Designing a nanobody against a bacterial PepSY-like domain protein

How does a binder cover a surface where greasy side chains lie among amides, carboxylates and exposed backbone? Burying the greasy parts is favorable, but each polar group stripped of water needs a new partner. That is the problem at this site on a bacterial PepSY-like domain-containing protein.

The target sequence is: MKKLLFLGAISCCLLADTNINPNELPQNIQDFVKTHFTNENIVKAEKDWDSYEIKLSNGTELDFSKSGDIKEIDGKYSPIPDSIMQDVLKLAKENQKNAKLMEIEKEWNGYKLKFNNNYKVYIDNNGTITKTVLDD

The starting nanobody is: QVQLQESGGGLVQAGGSLRLSCAASGSTSSIFYMGWYRQAPGKEREFVAAIFRGGNTLYRDSVKGRFTISRDNAKNTVYLQMNSLKPEDTAVYYCAAFRGLLTVGLDYWGQGTQVTVSS

Folding the sequences together gives this model.
Amino acid sequence: MKKLLFLGAISCCLLADTNINPNELPQNIQDFVKTHFTNENIVKAEKDWDSYEIKLSNGTELDFSKSGDIKEIDGKYSPIPDSIMQDVLKLAKENQKNAKLMEIEKEWNGYKLKFNNNYKVYIDNNGTITKTVLDD
Amino acid sequence: QVQLQESGGGLVQAGGSLRLSCAASGSTSSIFYMGWYRQAPGKEREFVAAIFRGGNTLYRDSVKGRFTISRDNAKNTVYLQMNSLKPEDTAVYYCAAFRGLLTVGLDYWGQGTQVTVSS
């Protein structure tokens, strides 16, 4: 999370997102959305110092690094489309094979996956599932 | 940028073996995992095997026990040892490198090497 509010006397530490038109997004990000979210529109796009943030018409939120890597996808009330999952990521889904993937987040030491059955699956930078927890 | 060069394909009798090599060059420190994919004529490209930076491996079920993926970090080279080959393994084999589990348009692919298994 990179958003900071400007609060009077504390101005030197503030970072602000800048709204941008969706057509100003890097082309690979635009193509990603067209490919995987064919029935959705980008309703908000923001540029931060290290990321692009996107909100879709179905409520899905995406956060990309400047290099185009996905930092986070949060479907909110919509499952993340299966077309997004790479073959290797499908193995993490087999850990929760009757559940739908709702969120994926890149952490410094791996990835966190949240499913609609409230389980979280953690995968480290070596591709090992290190933790599976129920998140109430 | 990462460049990938496959080698080791060819024609082999059913039950035989081949070893594929994939040499990586360029910005290889950014690679999270490397893998092998294959595509037979008229079919979609399919996953075969992967090896992660930390050494963990994954395999398509139909090749488990017959294929082994390995890595030589000093040479930046990944190998696929294919034993007990079947005609169904006939395909163009592609090496691929990925910077993460979810990368947008920034995966790297070799040009492929043909493997043909005759009955």

Residues are numbered sequentially along each chain, not by an antibody scheme. All structures here are predictions, and every effect on binding is computed from them rather than measured. Each step mutates the running best, initially the starting nanobody.

1. What happens with F52→R, when the binder's F52, in CDR2, rests against target G127? The variant is predicted to bind more weakly and is dropped. It has no reliably modelled pose, so its contacts are unknown. Glycine leaves the backbone exposed, and a flat, neutral ring may cover that surface better than a flexible, charged chain.

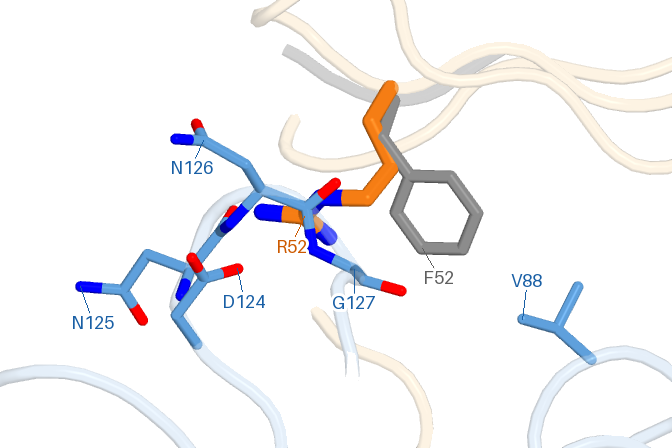
F52→R laid onto the earlier pose near target V88 and D124 to G127, with the old side chain gray, the new one orange and target residues blue. Each close-up shows one of several predicted models, with close polar atoms joined by dashes; the discussion ignores those that don't recur across predictions.

2. The binder's Y33, in CDR1, only grazes target V88, so what does Y33→M do? This mutation is expected to hurt, and tyrosine stays. The complex can no longer be placed with confidence. So light a contact hardly explains the result, though the ring may support the neighboring binder loops.

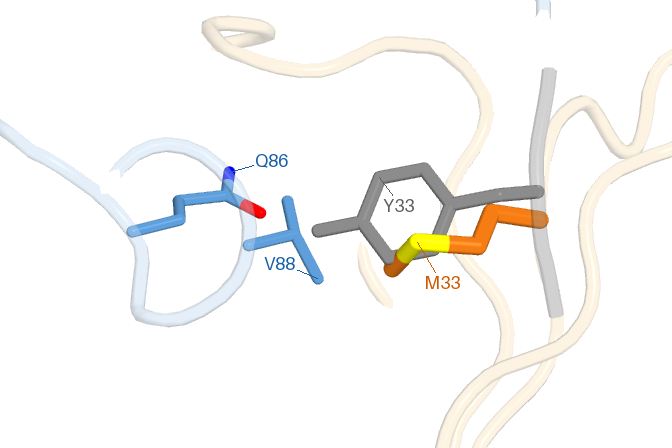
Y33→M beside target Q86 and V88.

3. In CDR3, the binder's L102 lies against target I70 and I104. How does L102→M fare? Predicted binding is about the same, and leucine is retained. Methionine keeps both partners and also reaches target I73, which suggests that this greasy patch accepts another flexible nonpolar chain without rewarding the extra reach.

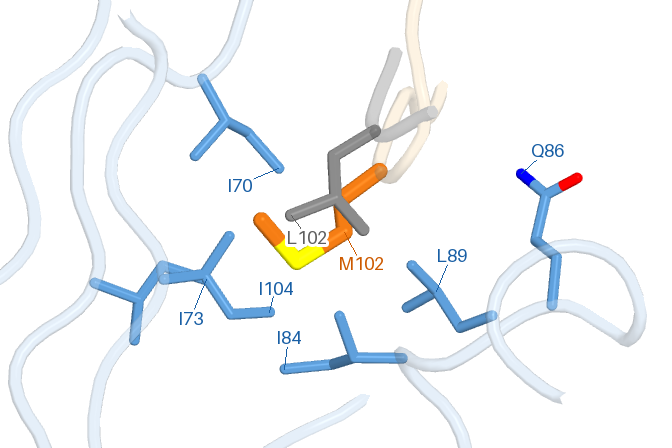
L102→M among target I70, I73, I84, Q86, L89 and I104.

4. What if the same leucine, against the same two isoleucines, undergoes L102→K? The nanobody is predicted to bind more weakly, so the running best is unchanged. No trustworthy pose emerges. Lysine is long and flexible like methionine, but its charged tip is probably costly to bury among hydrocarbons.

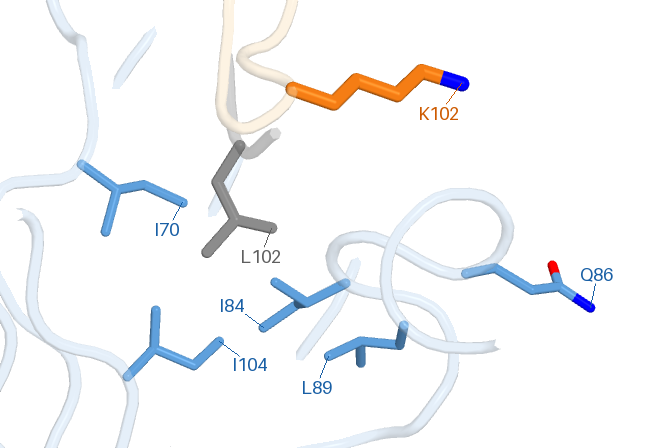
L102→K among target I70, I84, Q86, L89 and I104.

5. Back at the binder's ring over target G127, what comes of F52→H? It is expected to hurt and is set aside. The binding arrangement is again uncertain. Histidine is aromatic but smaller and more polar, so together with arginine it suggests that this position needs the hydrophobic surface of phenylalanine.

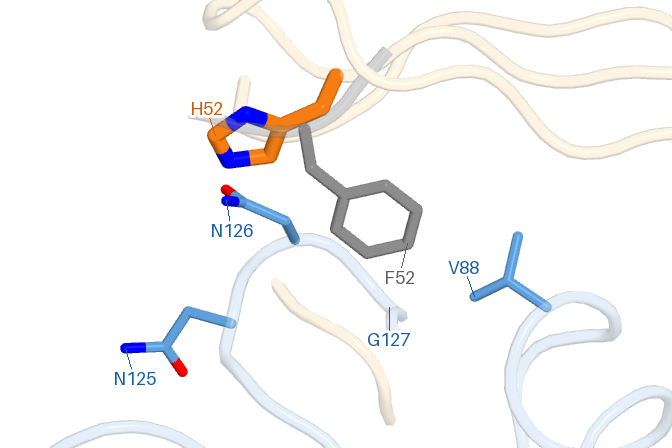
F52→H near target V88, N125, N126 and G127.

6. The binder's F32, in CDR1, touches target Y111 and N125, while its F98, in CDR3, has no lasting target contact. What follows from F32→L/F98→H? The pair is predicted to bind much more tightly and becomes the running best. L32 keeps only N125, and H98 has no steady partner either. Elsewhere, binder N56 now meets target N126, binder L101 meets target L89, and the backbone of binder L102 hydrogen-bonds to target Y111. Less bulk may let the loops settle closer, but this step cannot divide the credit between the mutations.

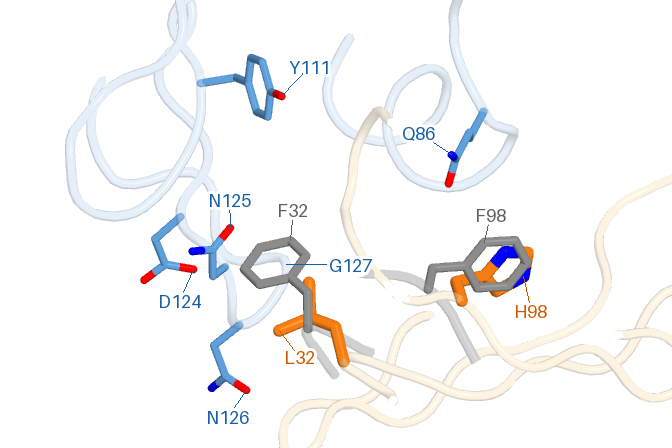
F32→L/F98→H with target Q86, Y111 and D124 to G127.

7. The backbone of binder G54, in CDR2, hydrogen-bonds to target N126. What does adding a side chain through G54→N change? Predicted binding is essentially level, and glycine remains. N54 leans on N126, but binder N56 stops doing so, apparently trading one contact for another.

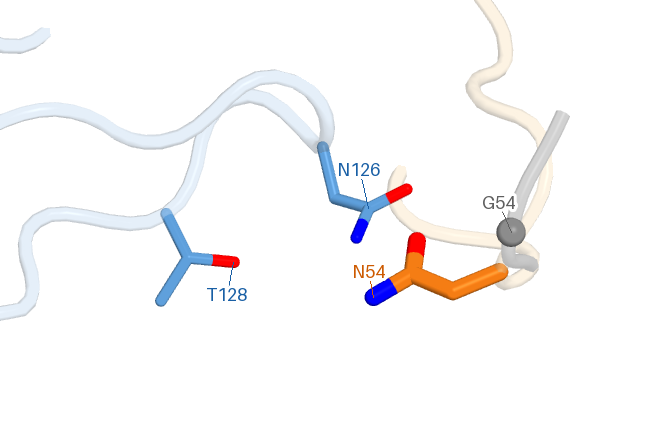
G54→N beside target N126 and T128.

8. What about G100→S, at a CDR3 glycine with no consistent target contact? It is expected to help and is carried forward. The serine itself only brushes target Q86 and Y111. Nearby, binder L101 gains a backbone-to-backbone hydrogen bond with target Q86, and binder T103 gains hydrogen bonds to target H36 and the S83 backbone. In exchange, binder L102 loses its contact with target L89 and its bond to Y111, and binder V104 loses its bond to target N28. Serine is less flexible than glycine and probably favors a different seating of the loop.

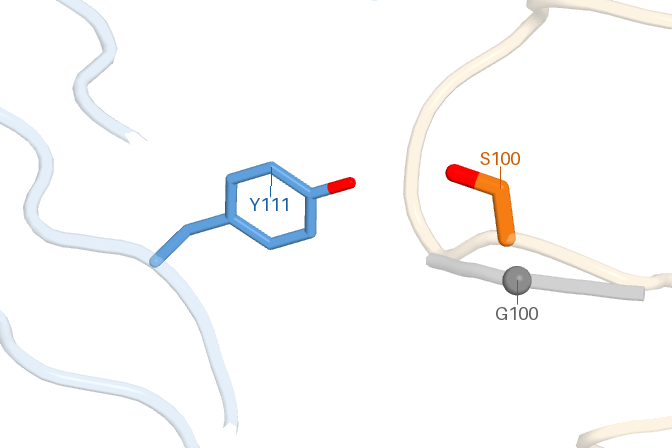
G100→S beside target Y111.

9. Binder N56 touches target N126 and bonds to its backbone. Binder T103 hydrogen-bonds to target H36 and the backbone of S83 and I84, and lies against I84 and Q86. How does N56→A/T103→R turn out? The variant is predicted to bind more weakly and is not kept. A56 scarcely reaches N126, although binder F52 picks up target N125. R103 keeps several hydrogen bonds and forms a salt bridge with target D87, but sits near the like charge of target K90. That repulsion or the lost asparagine contacts could outweigh the bridge; neither mutation is tested alone.

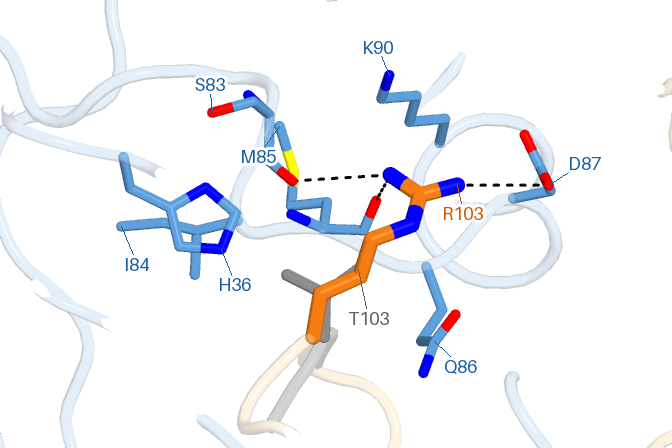
T103→R with target H36, S83 to D87 and K90.

10. Binder L102 now nestles against target I70, I104 and Y111, with its backbone bonded to Q86. What does L102→Y bring? It is expected to hurt badly, so leucine stays. Tyrosine keeps the three packing partners and adds target I84 and a backbone bond with I70, yet binder T103 loses its hydrogen bond to target H36 and its contact with Q86. The large, rigid ring seems to fit only by disturbing its neighbor.

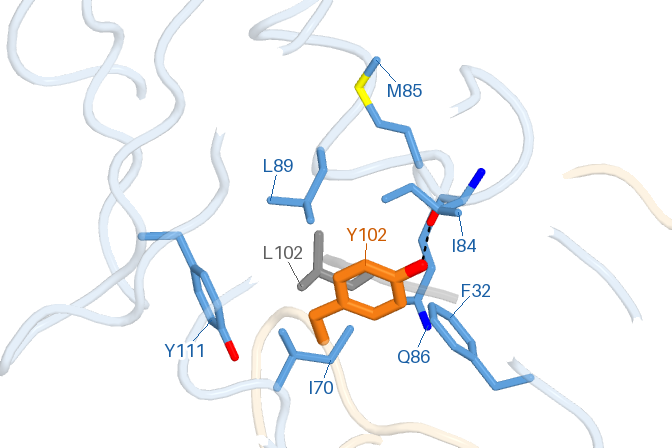
L102→Y among target F32, I70, I84, M85, Q86, L89 and Y111.

11. Binder T28, in CDR1, makes no steady contact with the target. Does T28→I matter? Computed binding hardly moves, and the mutation is left out. Isoleucine finds no partner either, presumably because the position lies outside the interface.

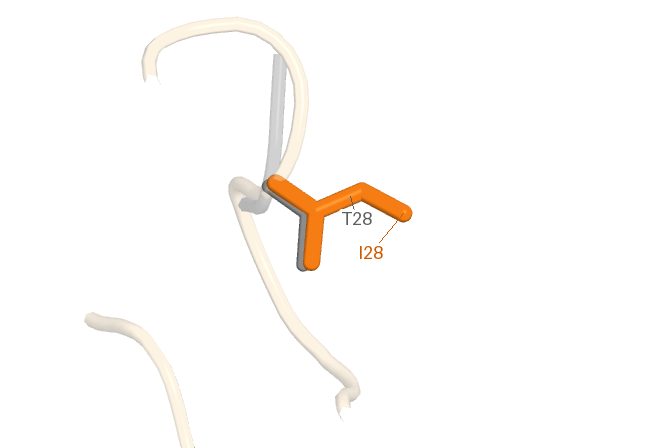
T28→I, with no target residue close enough to draw.

12. Binder L32 sits against target N125. What is the effect of L32→T? The design is predicted to bind more weakly, and leucine is retained. Threonine still touches N125, so the contacts do not explain the loss. A shorter, more polar chain may fill the space less well.

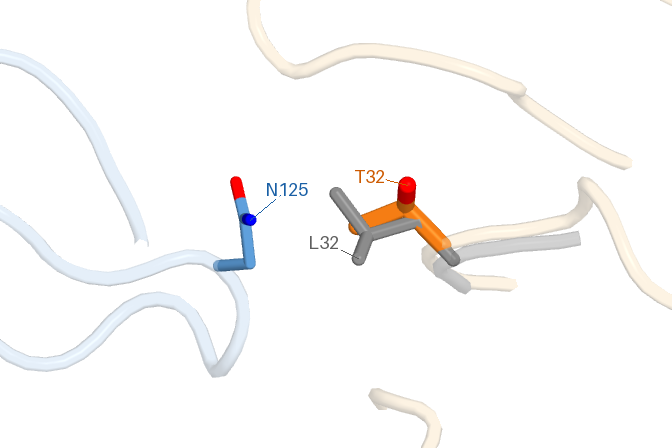
L32→T beside target N125.

13. And what of T28→I/L32→F, changing both the contact-free threonine and the leucine next to target N125? This pair is predicted to bind far more weakly and is discarded. I28 still has no partner and binder F32 still meets N125, so contacts again offer no explanation. Because T28→I alone is neutral, phenylalanine is the likely cause, perhaps through its bulk. That also suggests F32→L contributes to the gain in step 6.

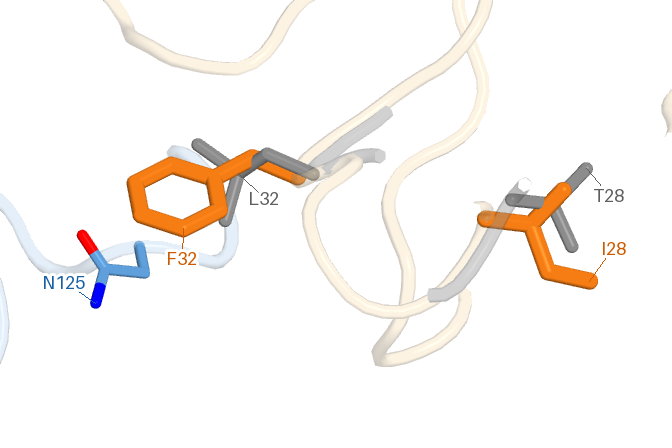
T28→I/L32→F with target N125.

14. Binder L58, in CDR2, lies on target V88 in the running best. Where does L58→M lead? The nanobody is predicted to bind more tightly, and this becomes the running best. Methionine holds on to V88 and also reaches target A92. Its longer, unbranched chain probably covers more of the helix's nonpolar face.

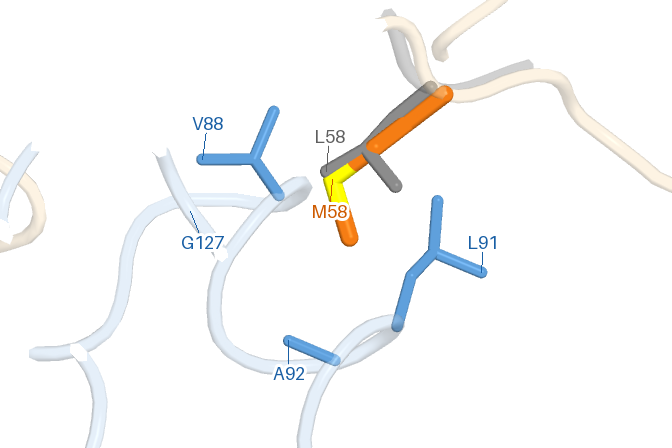
L58→M near target V88, L91, A92 and G127.

15. Binder T103 hydrogen-bonds to target H36 and the S83 and I84 backbone, while binder D107, also in CDR3, bonds to target Q86. What does T103→E/D107→L do? It is expected to hurt greatly, and neither mutation is kept. E103 retains backbone bonds to H36 and I84 but lacks threonine's side-chain bonds. L107 loses touch with the target, and binder S100 loses a hydrogen bond it has by now formed with target Y111. A thinner polar network is the likely cause, though the blame cannot be apportioned.

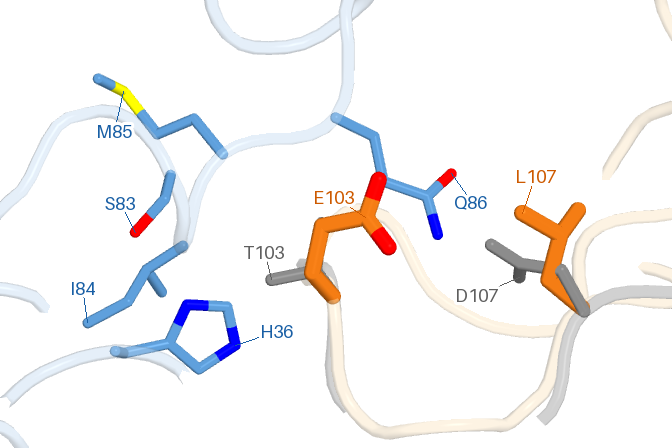
T103→E/D107→L with target H36 and S83 to Q86.

16. Binder Y33 now presses against target V88. What happens with Y33→D? The variant is predicted to bind much more weakly, so tyrosine stays. No dependable pose is available to inspect. A short, charged side chain is probably a poor neighbor for valine, and since methionine also falls short here, the ring itself may matter.

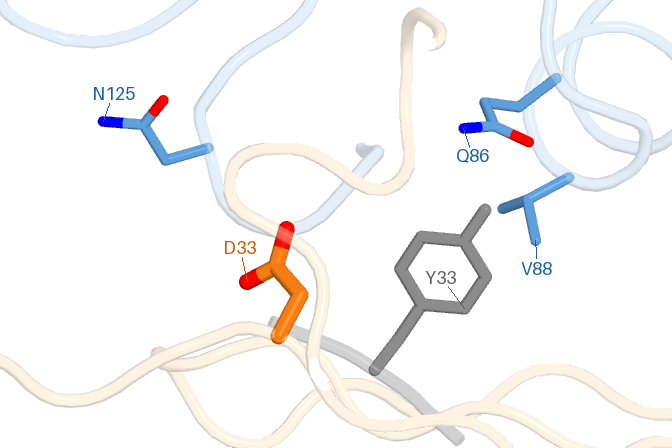
Y33→D near target Q86, V88 and N125.

The best design overall comes from step 14 and carries F32→L/L58→M/F98→H/G100→S. It is predicted to bind much more tightly than the start, with a confidently modelled interface.

Its sequence is: QVQLQESGGGLVQAGGSLRLSCAASGSTSSILYMGWYRQAPGKEREFVAAIFRGGNTMYRDSVKGRFTISRDNAKNTVYLQMNSLKPEDTAVYYCAAHRSLLTVGLDYWGQGTQVTVSS

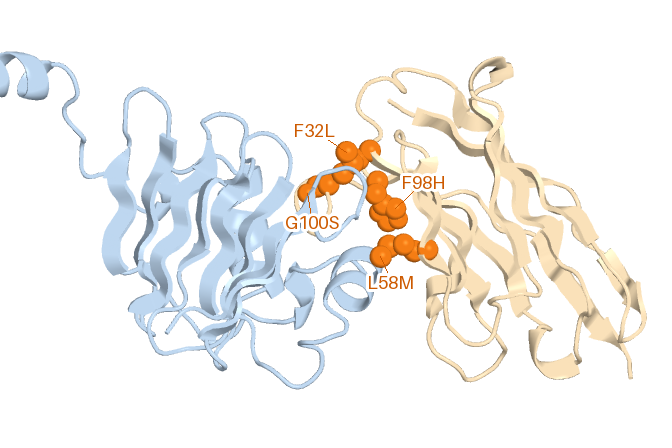
The whole final complex, with the target pale blue, the binder pale orange and side chains that differ from the start as orange spheres.

So what does this target want from a binder? The predictions favor a CDR3 that combines nonpolar packing with hydrogen bonds. Binder L101 covers target L89, Y111 and I123, binder L102 covers target I70, I84, I104 and Y111, and binder V104 meets target F32 and I70. Position 102 suits leucine or methionine. Around these, small polar side chains supply the bonds: binder S100 to target Y111, binder T103 to target H36 and the S83 and I84 backbone, and binder D107 to target Q86.

Around target V88, the predictions favor keeping the binder's rings at 33 and 52, alongside framework F47, with methionine at 58. At the target's N125 to G127 loop, they favor leucine at binder position 32, while binder G54 and N56 hydrogen-bond to target N126. They disfavor the charges tried at binder positions 33, 52 and 102, methionine at 33, histidine at 52, threonine at 32, large rings at 32 and 102, and paired changes that replace T103 along with N56 or D107. An added contact or salt bridge does not ensure tighter predicted binding, so each gain must be weighed against what the rest of the interface gives up.